# An antibody Fv against a LysR family transcriptional regulator

The target is a LysR family transcriptional regulator from Streptomycetaceae, and the sequence used may be only one domain of it. Its site combines a helical surface of hydrophobic and charged residues with a nearby loop and strand. All structures here are generated by a model, and every effect on binding is computed from them, not measured.

Target sequence: MADEVRSVMPSIRQARAALDELEDALVDREVDVPDLSAGLRVTPMGAVLVQLRPLLPTELLLIAEALRH

Starting Fv: VH: QVQLQESGPGLVKPSETLSLTCTVSGGSGFDDYYYWGWIRQPPGKGLEWIGSIKASGRTYYNPSLKSRVTISVDTSKNQFSLKMNSMTAADTAVYYCARAEDEFDFEEMVFYDLTLAYWGQGTLVTVSS VL: QSALTQPPSVSGAPGQRVAISCTGSSAVNLAKTFVHWYQQLPRTAPKLLIYGNSVRASGVPDRFSGSQSGTSASLVITGLQPEDEADYFCQSTVSSGRILVFGTGTKVTVL

Computed backbone of the complex, before any changes:
């Protein structure tokens, strides 16, 4: 196993937790925008990014409306 | 290396509440990365996930059971628990506790969601008068 | 709630190949989720066999393999052994990946 990839495992777990928090928040507010993740990407400098799936404009509006409350 | 052990009564009367506890030993303890779950299996039948809890207290329930199920965690005792109200004969089953986690694949850069690698031995709960 | 569909039983002679299908539904689209497989020997807890469609859990013999195509997943046992006689369950997730769904179960009989 590559030891340098293991060194980013804490950041990978944090990224998963952040995504889960967002998805749980959407479910709790009954915002119908499921299955947001399109995977993770680790940059050459070791940053971990969450890739989101394409969103419909209506999904963006649902999120915007939930944030206003 | 994590070990899970169910405990609780083996007999419950109809309409009463089932209360089970899972004691967790070994492993990484109650890291908030893991999901602590309850699954049941009626004799001779398939597996049904009941629900899960994270160490933070966040719960997730099978929609078909949600109205009568409560899962809780006590990290100071290394335990999580199941309460299920209004038991009937249809609820007679072996009840398992288990730990789930998302497995990360570094080659594919994906998570394999909610893999159940660690199970308790199971405890039979019979609902009878 | 939706279940994953498996054949109730399959059988084979020792040394033969058996395959177990796991078919999703509109609520559980296996093309967009991962499938895990469990072996349950009589009077024991399920044991993780395959995860992520095709990755063998530690200690699982090479004669067990998994795959996914379209809306179906498959567990294949080659070189069937008497000790492989057990119930086999597939499992996946629904919605945001926080709700678990098991297959209906398949009994493998070794003739």
């Amino acid at each position: 196993m590559a030891d340098e990839v293991r060194s980013v495992m804490p950041s990978i777990r944090q990224a998963r937790a952040a995504l889960d928090e967002l998805e749980d928040a959407l479910v709790d507010r009954e915002v119908d925008v499921p299955d947001l993740s399109a995977g993770l990407r680790v940059t050459p400098m070791g940053a971990v990014l969450v890739q989101l799936r394409p969103l419909l404009p209506t999904e963006l509006l649902l999120i915007a409306e939930a944030l206003r409350h | 290396q994590v070990q899970l052990q169910e405990s609780g009564p083996g007999l419950v009367k109809p309409s009463e509440t089932l209360s089970l506890t899972c004691t967790v030993s070994g492993g990484s303890g109650f890291d908030d990365y893991y999901y602590w779950g309850w699954i049941r299996q009626p004799p001779g039948k398939g597996l049904e996930w009941i629900g899960s809890i994270k160490a933070s207290g966040r719960t997730y329930y099978n929609p078909s059971l949600k109205s009568r199920v409560t899962i809780s965690v006590d990290t100071s005792k290394n335990q999580f628990s199941l309460k299920m109200n209004s038991m009937t004969a249809a609820d007679t089953a072996v009840y398992y506790c288990a730990r789930a986690e998302d497995e990360f694949d570094f080659e594919e850069m994906v998570f394999y969601d909610l893999t159940l690698a660690y199970w308790g031995q199971g405890t039979l709960v019979t609902v009878s008068s | 709630q939706s279940a994953l569909t498996q054949p109730p039983s399959v059988s084979g002679a020792p040394g033969q190949r058996v395959a177990i299908s796991c078919t999703g539904s509109s609520a559980v689209n296996l093309a967009k989720t991962f499938v895990h497989w469990y072996q349950q020997l009589p009077r024991t807890a399920p044991k993780l066999l395959i995860y992520g469609n095709s990755v063998r859990a530690s200690g699982v013999p090479d004669r067990f393999s998994g795959s996914q195509s379209g809306t179906s997943a498959s567990l294949v046992i080659t070189g069937l052994q008497p000790e492989d006689e057990a119930d086999y369950f597939c499992q996946s997730t629904v919605s945001s990946g926080r709700i678990l769904v098991f297959g209906t179960g398949t009994k493998v009989t070794v003739l």

Numbering is sequential along each chain, not by an antibody scheme. Binder residues carry the prefix VH or VL, and unprefixed residues belong to the target.

In the starting complex, CDR-H3 lays VH F104, VH F106, VH M109 and VH F111 across a hydrophobic patch of V5, M9, I12, L40 and V42. Other binder residues meet the basic R13 and R16 and the acidic D20, E23, D24 and D28. Each candidate is made from, and compared with, the best design so far, called the parent sequence.

## 1. Neighboring positions in CDR-L3

With VL G97R and VL R98M, predicted binding is essentially unchanged. VL R98 originally forms a salt bridge with D20 while lying close to the like-charged R16. The new arginine, replacing a glycine with no steady contact, takes over both relationships, and the methionine packs against D20. Moving the charge by one residue seems an even trade, although VH D113 loses its salt bridge to R16. The parent sequence stays.

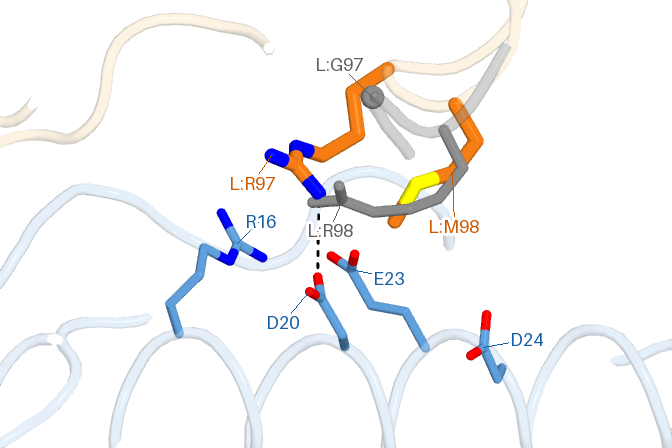
VL G97R and VL R98M near R16, D20, E23 and D24, with old side chains gray, new ones orange and target residues blue. In every panel, a dashed line is a polar contact in that particular model; the text follows the consensus of the predictions, so the two can differ.

## 2. CDR-H2 and CDR-L3

VH R58H with VL S96R also leaves predicted binding about level, and neither is adopted. VH R58 forms salt bridges with D24 and D28. Histidine still packs on D24 and hydrogen-bonds to D28, which may preserve enough of the interaction. VL position 96 exchanges contact with E23 for contact with P34, while VH D32 moves near the like-charged E21.

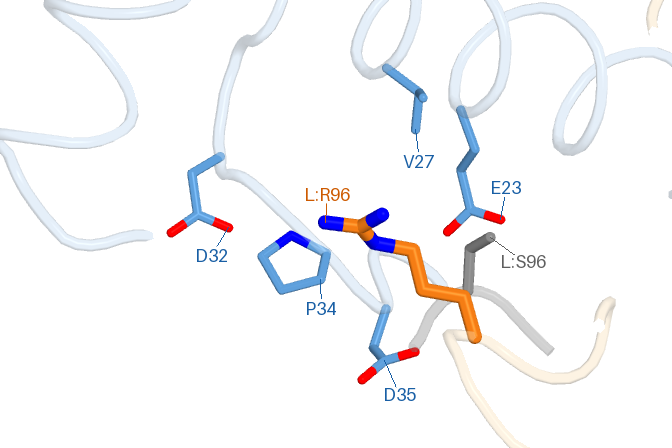
VL S96R with E23, V27, D32, P34 and D35.

## 3. Two charged VH residues

The pair VH R58Q and VH D113N is predicted to diminish binding sharply and is discarded. Neutral amides replace the ionic partners of D24 and D28 on one side and R16 on the other. The model finds no reliable pose, so the lost salt bridges are a plausible cause, but their shares cannot be separated.

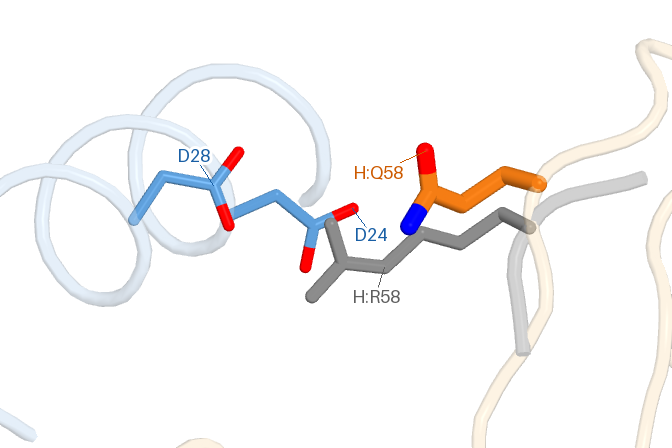
VH R58Q beside D24 and D28.

## 4. Phenylalanines in CDR-H3

Predicted binding is greatly reduced by VH F104L with VH F111Y. In the parent sequence, which is retained, VH F104 rests on M9, I12 and L40, and VH F111 on I12, R16 and L40. Leucine offers less surface, and tyrosine brings a hydroxyl to a largely nonpolar patch. Either could spoil the fit, though the candidate's placement is too uncertain to show how.

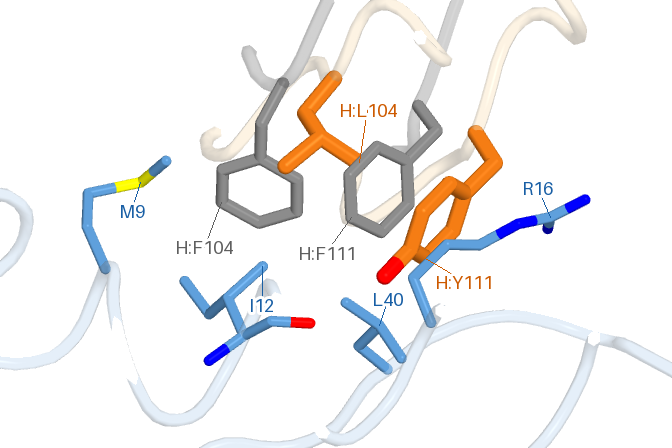
VH F104L and VH F111Y among M9, I12, R16 and L40.

## 5. CDR-H1 and CDR-H3

Combining VH Y33P with VH F104L is likewise predicted to diminish binding severely, and both are dropped. Proline removes the ring that lies against R13 and constrains the backbone. No dependable complex emerges. Two large losses now share VH F104L, which casts suspicion on it without isolating it.

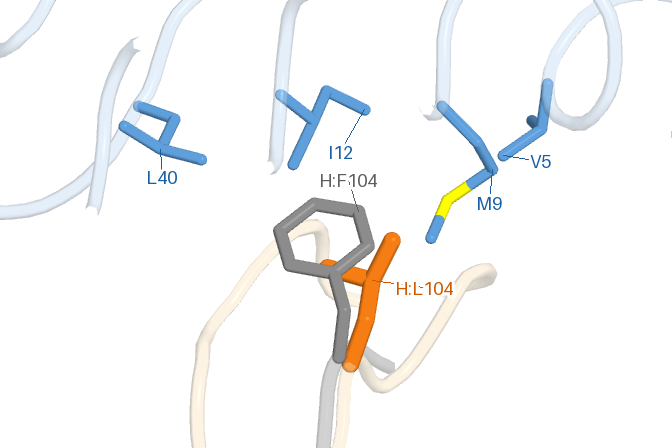
VH F104L with V5, M9, I12 and L40.

## 6. Polar residues in both CDR3 loops

For VH E107S with VL S95N, predicted binding is about unchanged. VH position 107 has no lasting target contact with either side chain, and VL position 95 only grazes D35 before and after. Such peripheral polar exchanges apparently matter little, and the parent sequence stands.

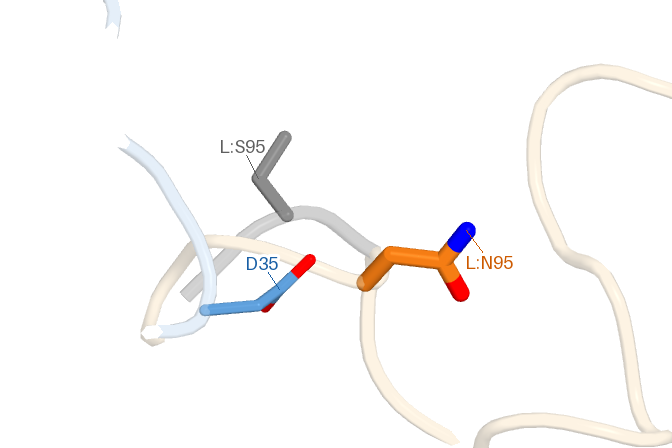
VL S95N near D35.

## 7. Charges in CDR-H2 and CDR-H3

VH K54H together with VH D102Q is predicted to diminish binding, so neither is kept. VH K54 lies just within reach of D20, while VH D102 pairs with R16 but also sits near D20. Glutamine would relieve that repulsion at the price of the salt bridge, and histidine weakens the positive charge nearby. The cost seems to outweigh the relief, though no trustworthy pose confirms this.

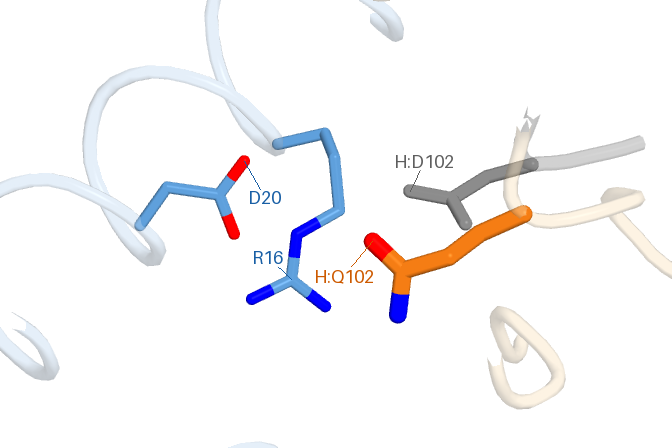
VH D102Q with R16 and D20.

## 8. CDR-H1 and CDR-H2

The candidate carrying VH D31G, VH Y33H, VH Y35A and VH Y60A has much reduced predicted binding and is set aside. VH D31 only brushes R13, but VH Y33 packs against it, and VH Y35 and VH Y60 hydrogen-bond to D20 and D24 respectively. Alanine supplies neither ring nor hydroxyl. Stripping this polar face probably explains why the model cannot settle on a complex.

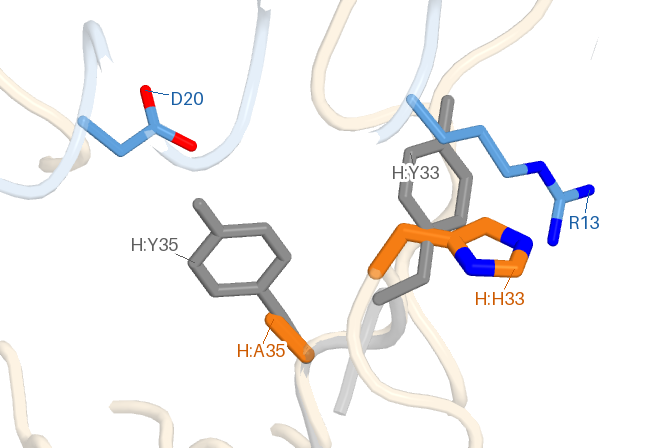
VH Y33H and VH Y35A near R13 and D20, with the candidate laid onto the parent sequence's pose.

## 9. An arginine in each chain

Predicted binding is reduced with VH R58V and VL R98K, and the parent sequence remains. Valine cannot reproduce the salt bridges to D24 and D28. Lysine keeps the charge facing D20 but lacks arginine's broad hydrogen-bonding group. The valine is chemically the larger change, although without a firm pose the blame stays open.

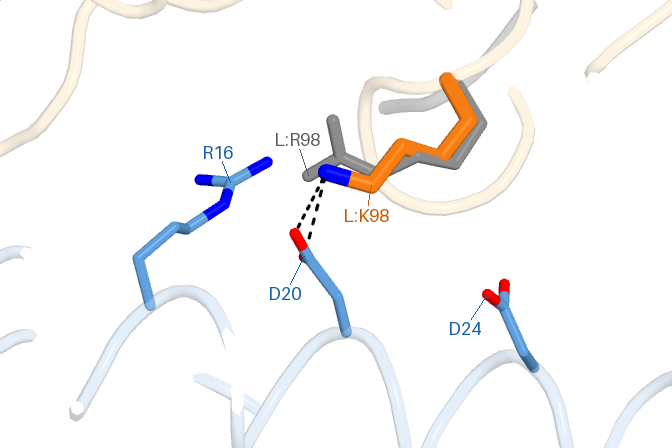
VL R98K near R16, D20 and D24.

## 10. CDR-H3, CDR-L1 and CDR-L3

Together, VH E103P, VH E107F, VL K32R and VL G97R are predicted to boost binding, and this candidate becomes the parent sequence. None of these positions touches the target steadily, before or after. Elsewhere, VH K54 gains a salt bridge to D20, VH D113 loses its bridge to R16, and VH D32 approaches E21. Proline may stiffen CDR-H3, and added positive charge may suit the acidic site, but direct contacts do not explain the gain.

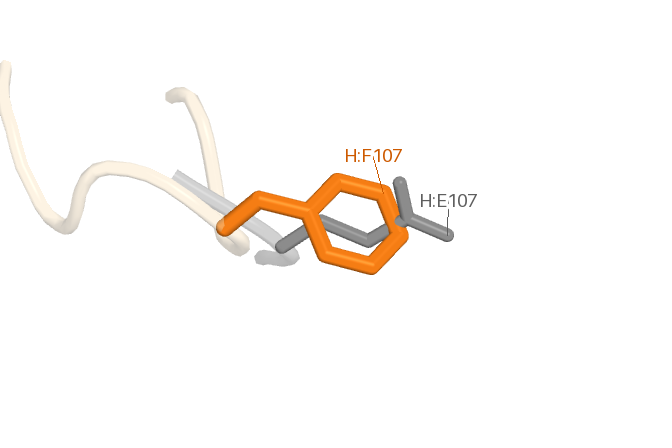
VH E107F, with no target residue close enough to be drawn.

## 11. A tyrosine and an arginine in the CDR3 loops

Adding VH Y112L and VL R98M is predicted to boost binding further, and both are carried forward. VH position 112 makes no steady contact either way. VL R98, by now bridging D20 and E23 close to R16, gives way to a methionine that barely reaches R16 and D20. VL R97 gains a salt bridge to D35, VH D102 no longer crowds D20, and VH Y33 loses a contact with R16.

Less like-charge crowding may account for the gain. However, VL R97 with VL M98 brings no predicted benefit in candidate 1, so the other mutations probably matter.

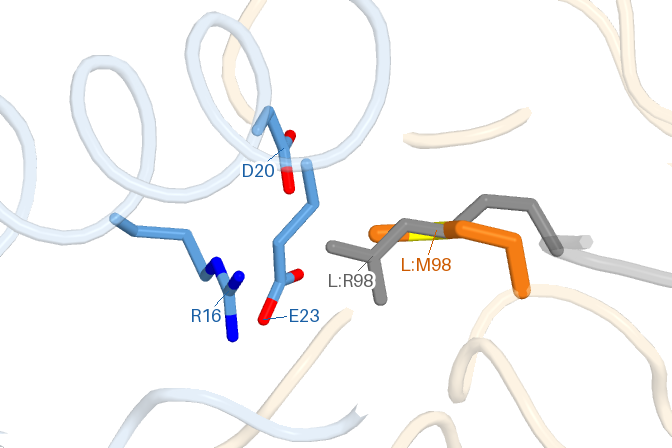
VL R98M with R16, D20 and E23.

## 12. Two VH tyrosines

With VH Y34H and VH Y60F, predicted binding is strongly reduced, and the pair is rejected. VH Y34 has only marginal contact with R13, though it may support its loop. Phenylalanine keeps the ring of VH Y60 but deletes the hydroxyl that bonds to D24. That bond may be important, but the mutations are not separated and the complex is poorly defined.

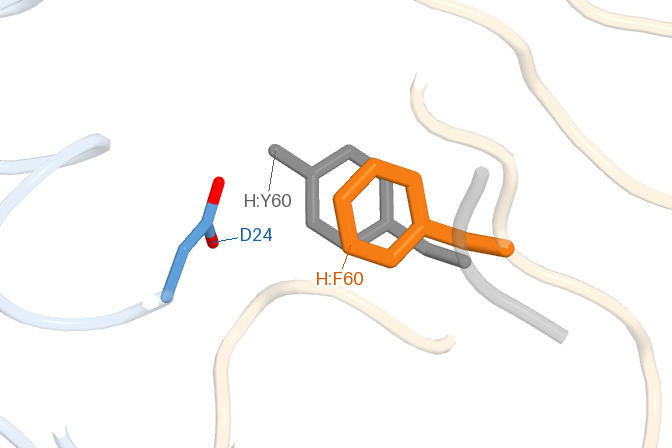
VH Y60F beside D24.

## 13. A valine and a serine

VH V110Y plus VL S95D is predicted to diminish binding greatly, leaving the parent sequence in place. VH V110 sits against G39, where a tyrosine may be too bulky. VL S95 skims P34 and D35, so aspartate would bring like charges together. Both explanations are inferences, since no convincing pose results.

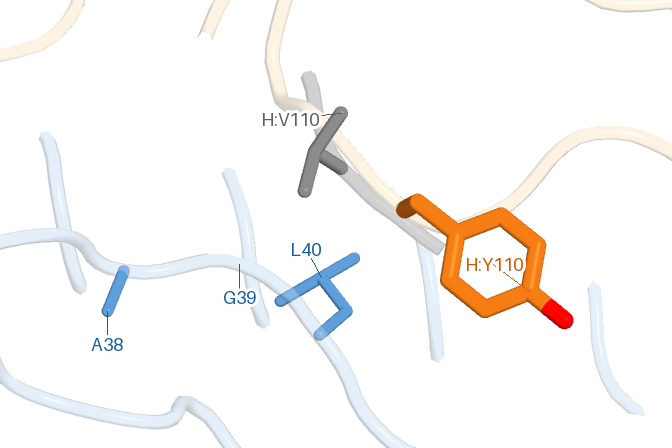
VH V110Y beside A38, G39 and L40.

## 14. CDR-H1 and CDR-L3

Predicted binding is heavily reduced by VH Y33R with the reversion VL R97G, and neither is retained. The first places a positive charge where tyrosine packs on R13, and the second removes the salt bridge to D35. Repulsion and lost attraction could both contribute, but the model cannot place this Fv reliably.

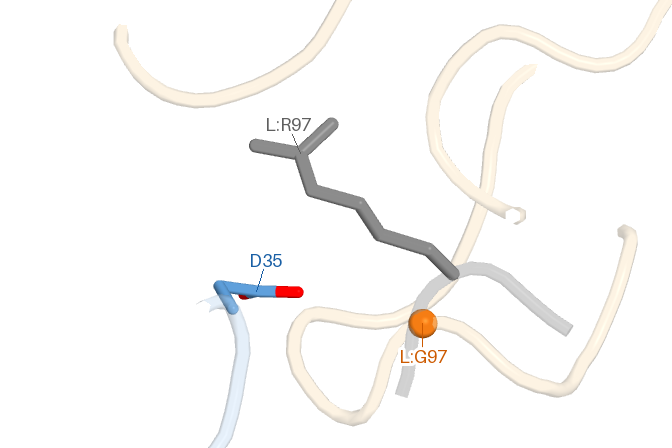
VL R97G near D35, with the candidate laid onto the parent sequence's pose.

## 15. The later part of CDR-H3

Predicted binding is improved by VH D113G and VH L116F, which enter the parent sequence. Neither position contacts the target steadily, as VH D113 has already lost its link to R16. VL R97 trades its salt bridge with D35 for a backbone hydrogen bond to that residue. A change in loop shape or packing is possible, but the contacts leave the gain unexplained.

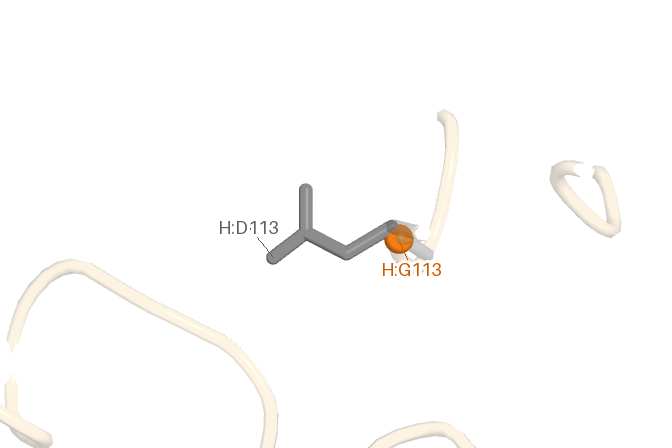
VH D113G, with no target residue near enough to be shown.

## 16. Aromatic exchanges in VH

VH Y33D with VH L112F is predicted to diminish binding markedly and is not taken up. Aspartate might seem a natural partner for R13, yet it hardly reaches the residue that tyrosine packs against. VH F112 makes no steady contact. The pose shifts, costing VH Y35 its packing on D20 and VH V110 its packing on G39. Opposite charge appears to be a poor substitute for the ring, though the phenylalanine could also drive the shift.

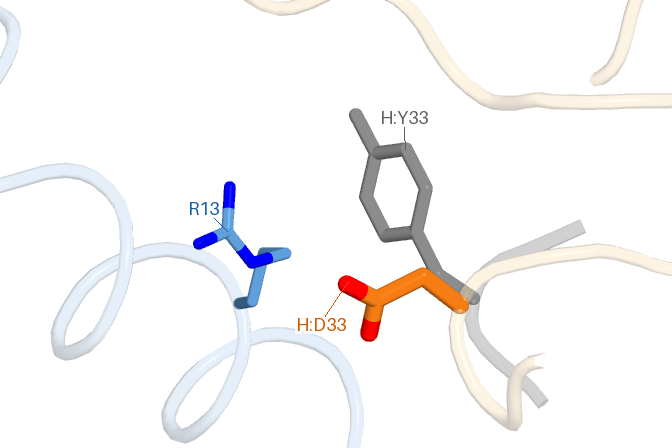
VH Y33D beside R13.

## 17. Arginines in CDR-H2 and CDR-L3

For VH R58S with VL R97H, predicted binding is far reduced, and the parent sequence is kept. Serine forfeits the salt bridges to D24 and D28, retaining only slight contact with D24. In the parent sequence, VL R97 packs on R16 despite their like charges, pairs with E23 and makes the backbone bond to D35. Histidine instead hydrogen-bonds to D20 and E23, which apparently does not make up for the ionic contacts lost in both chains.

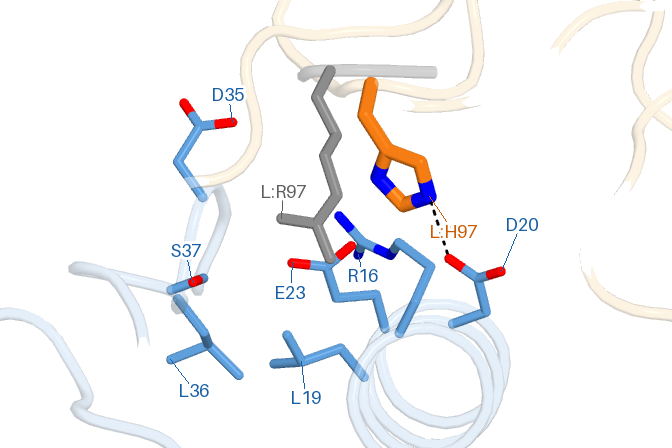
VL R97H among R16, L19, D20, E23, D35, L36 and S37.

## What the target asks of a binder

The best design is candidate 15, with a confidently modelled interface and predicted binding much improved over the start. It carries VH E103P, VH E107F, VH Y112L, VH D113G, VH L116F, VL K32R, VL G97R and VL R98M.

Final Fv: VH: QVQLQESGPGLVKPSETLSLTCTVSGGSGFDDYYYWGWIRQPPGKGLEWIGSIKASGRTYYNPSLKSRVTISVDTSKNQFSLKMNSMTAADTAVYYCARAEDPFDFFEMVFLGLTFAYWGQGTLVTVSS VL: QSALTQPPSVSGAPGQRVAISCTGSSAVNLARTFVHWYQQLPRTAPKLLIYGNSVRASGVPDRFSGSQSGTSASLVITGLQPEDEADYFCQSTVSSRMILVFGTGTKVTVL

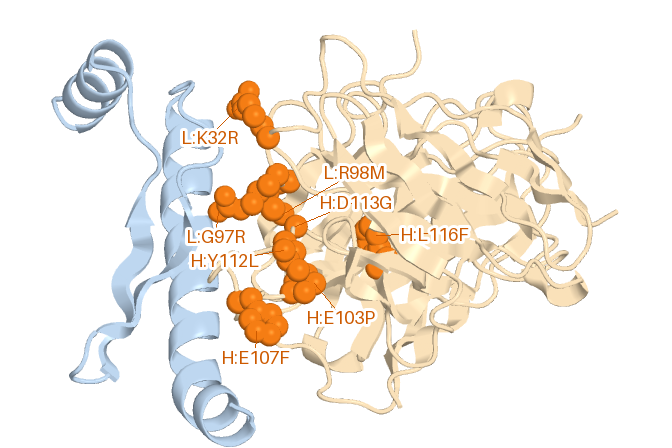
The whole final complex, with the target pale blue, the binder pale orange and side chains that differ from the start as orange spheres.

The predictions favor a nonpolar CDR-H3 surface, with phenylalanines at VH 104, 106 and 111 covering V5, M9, I12 and L40. Beside them, VH M109 packs on L40 and bonds to its backbone, and the compact VH V110 fits against G39.

On the charged face, they favor tyrosine at VH 33 against R13, tyrosine hydroxyls at VH 35 and 60 for D20 and D24, and aspartate at VH 102 for R16. The acidic residues take basic partners: VH K54 for D20, VH R58 for D24 and D28, and VL R97 for E23, with a neutral methionine next to it. Histidine is the only tested replacement for VH R58 that appears tolerated.

The predictions argue against shrinking the contacting aromatic rings, removing their hydroxyls, adding bulk against G39 or placing an acid near D35. Because every candidate combines mutations, these preferences remain inferences. The predicted gains come largely with changes outside direct contact, while the aromatic core stays intact.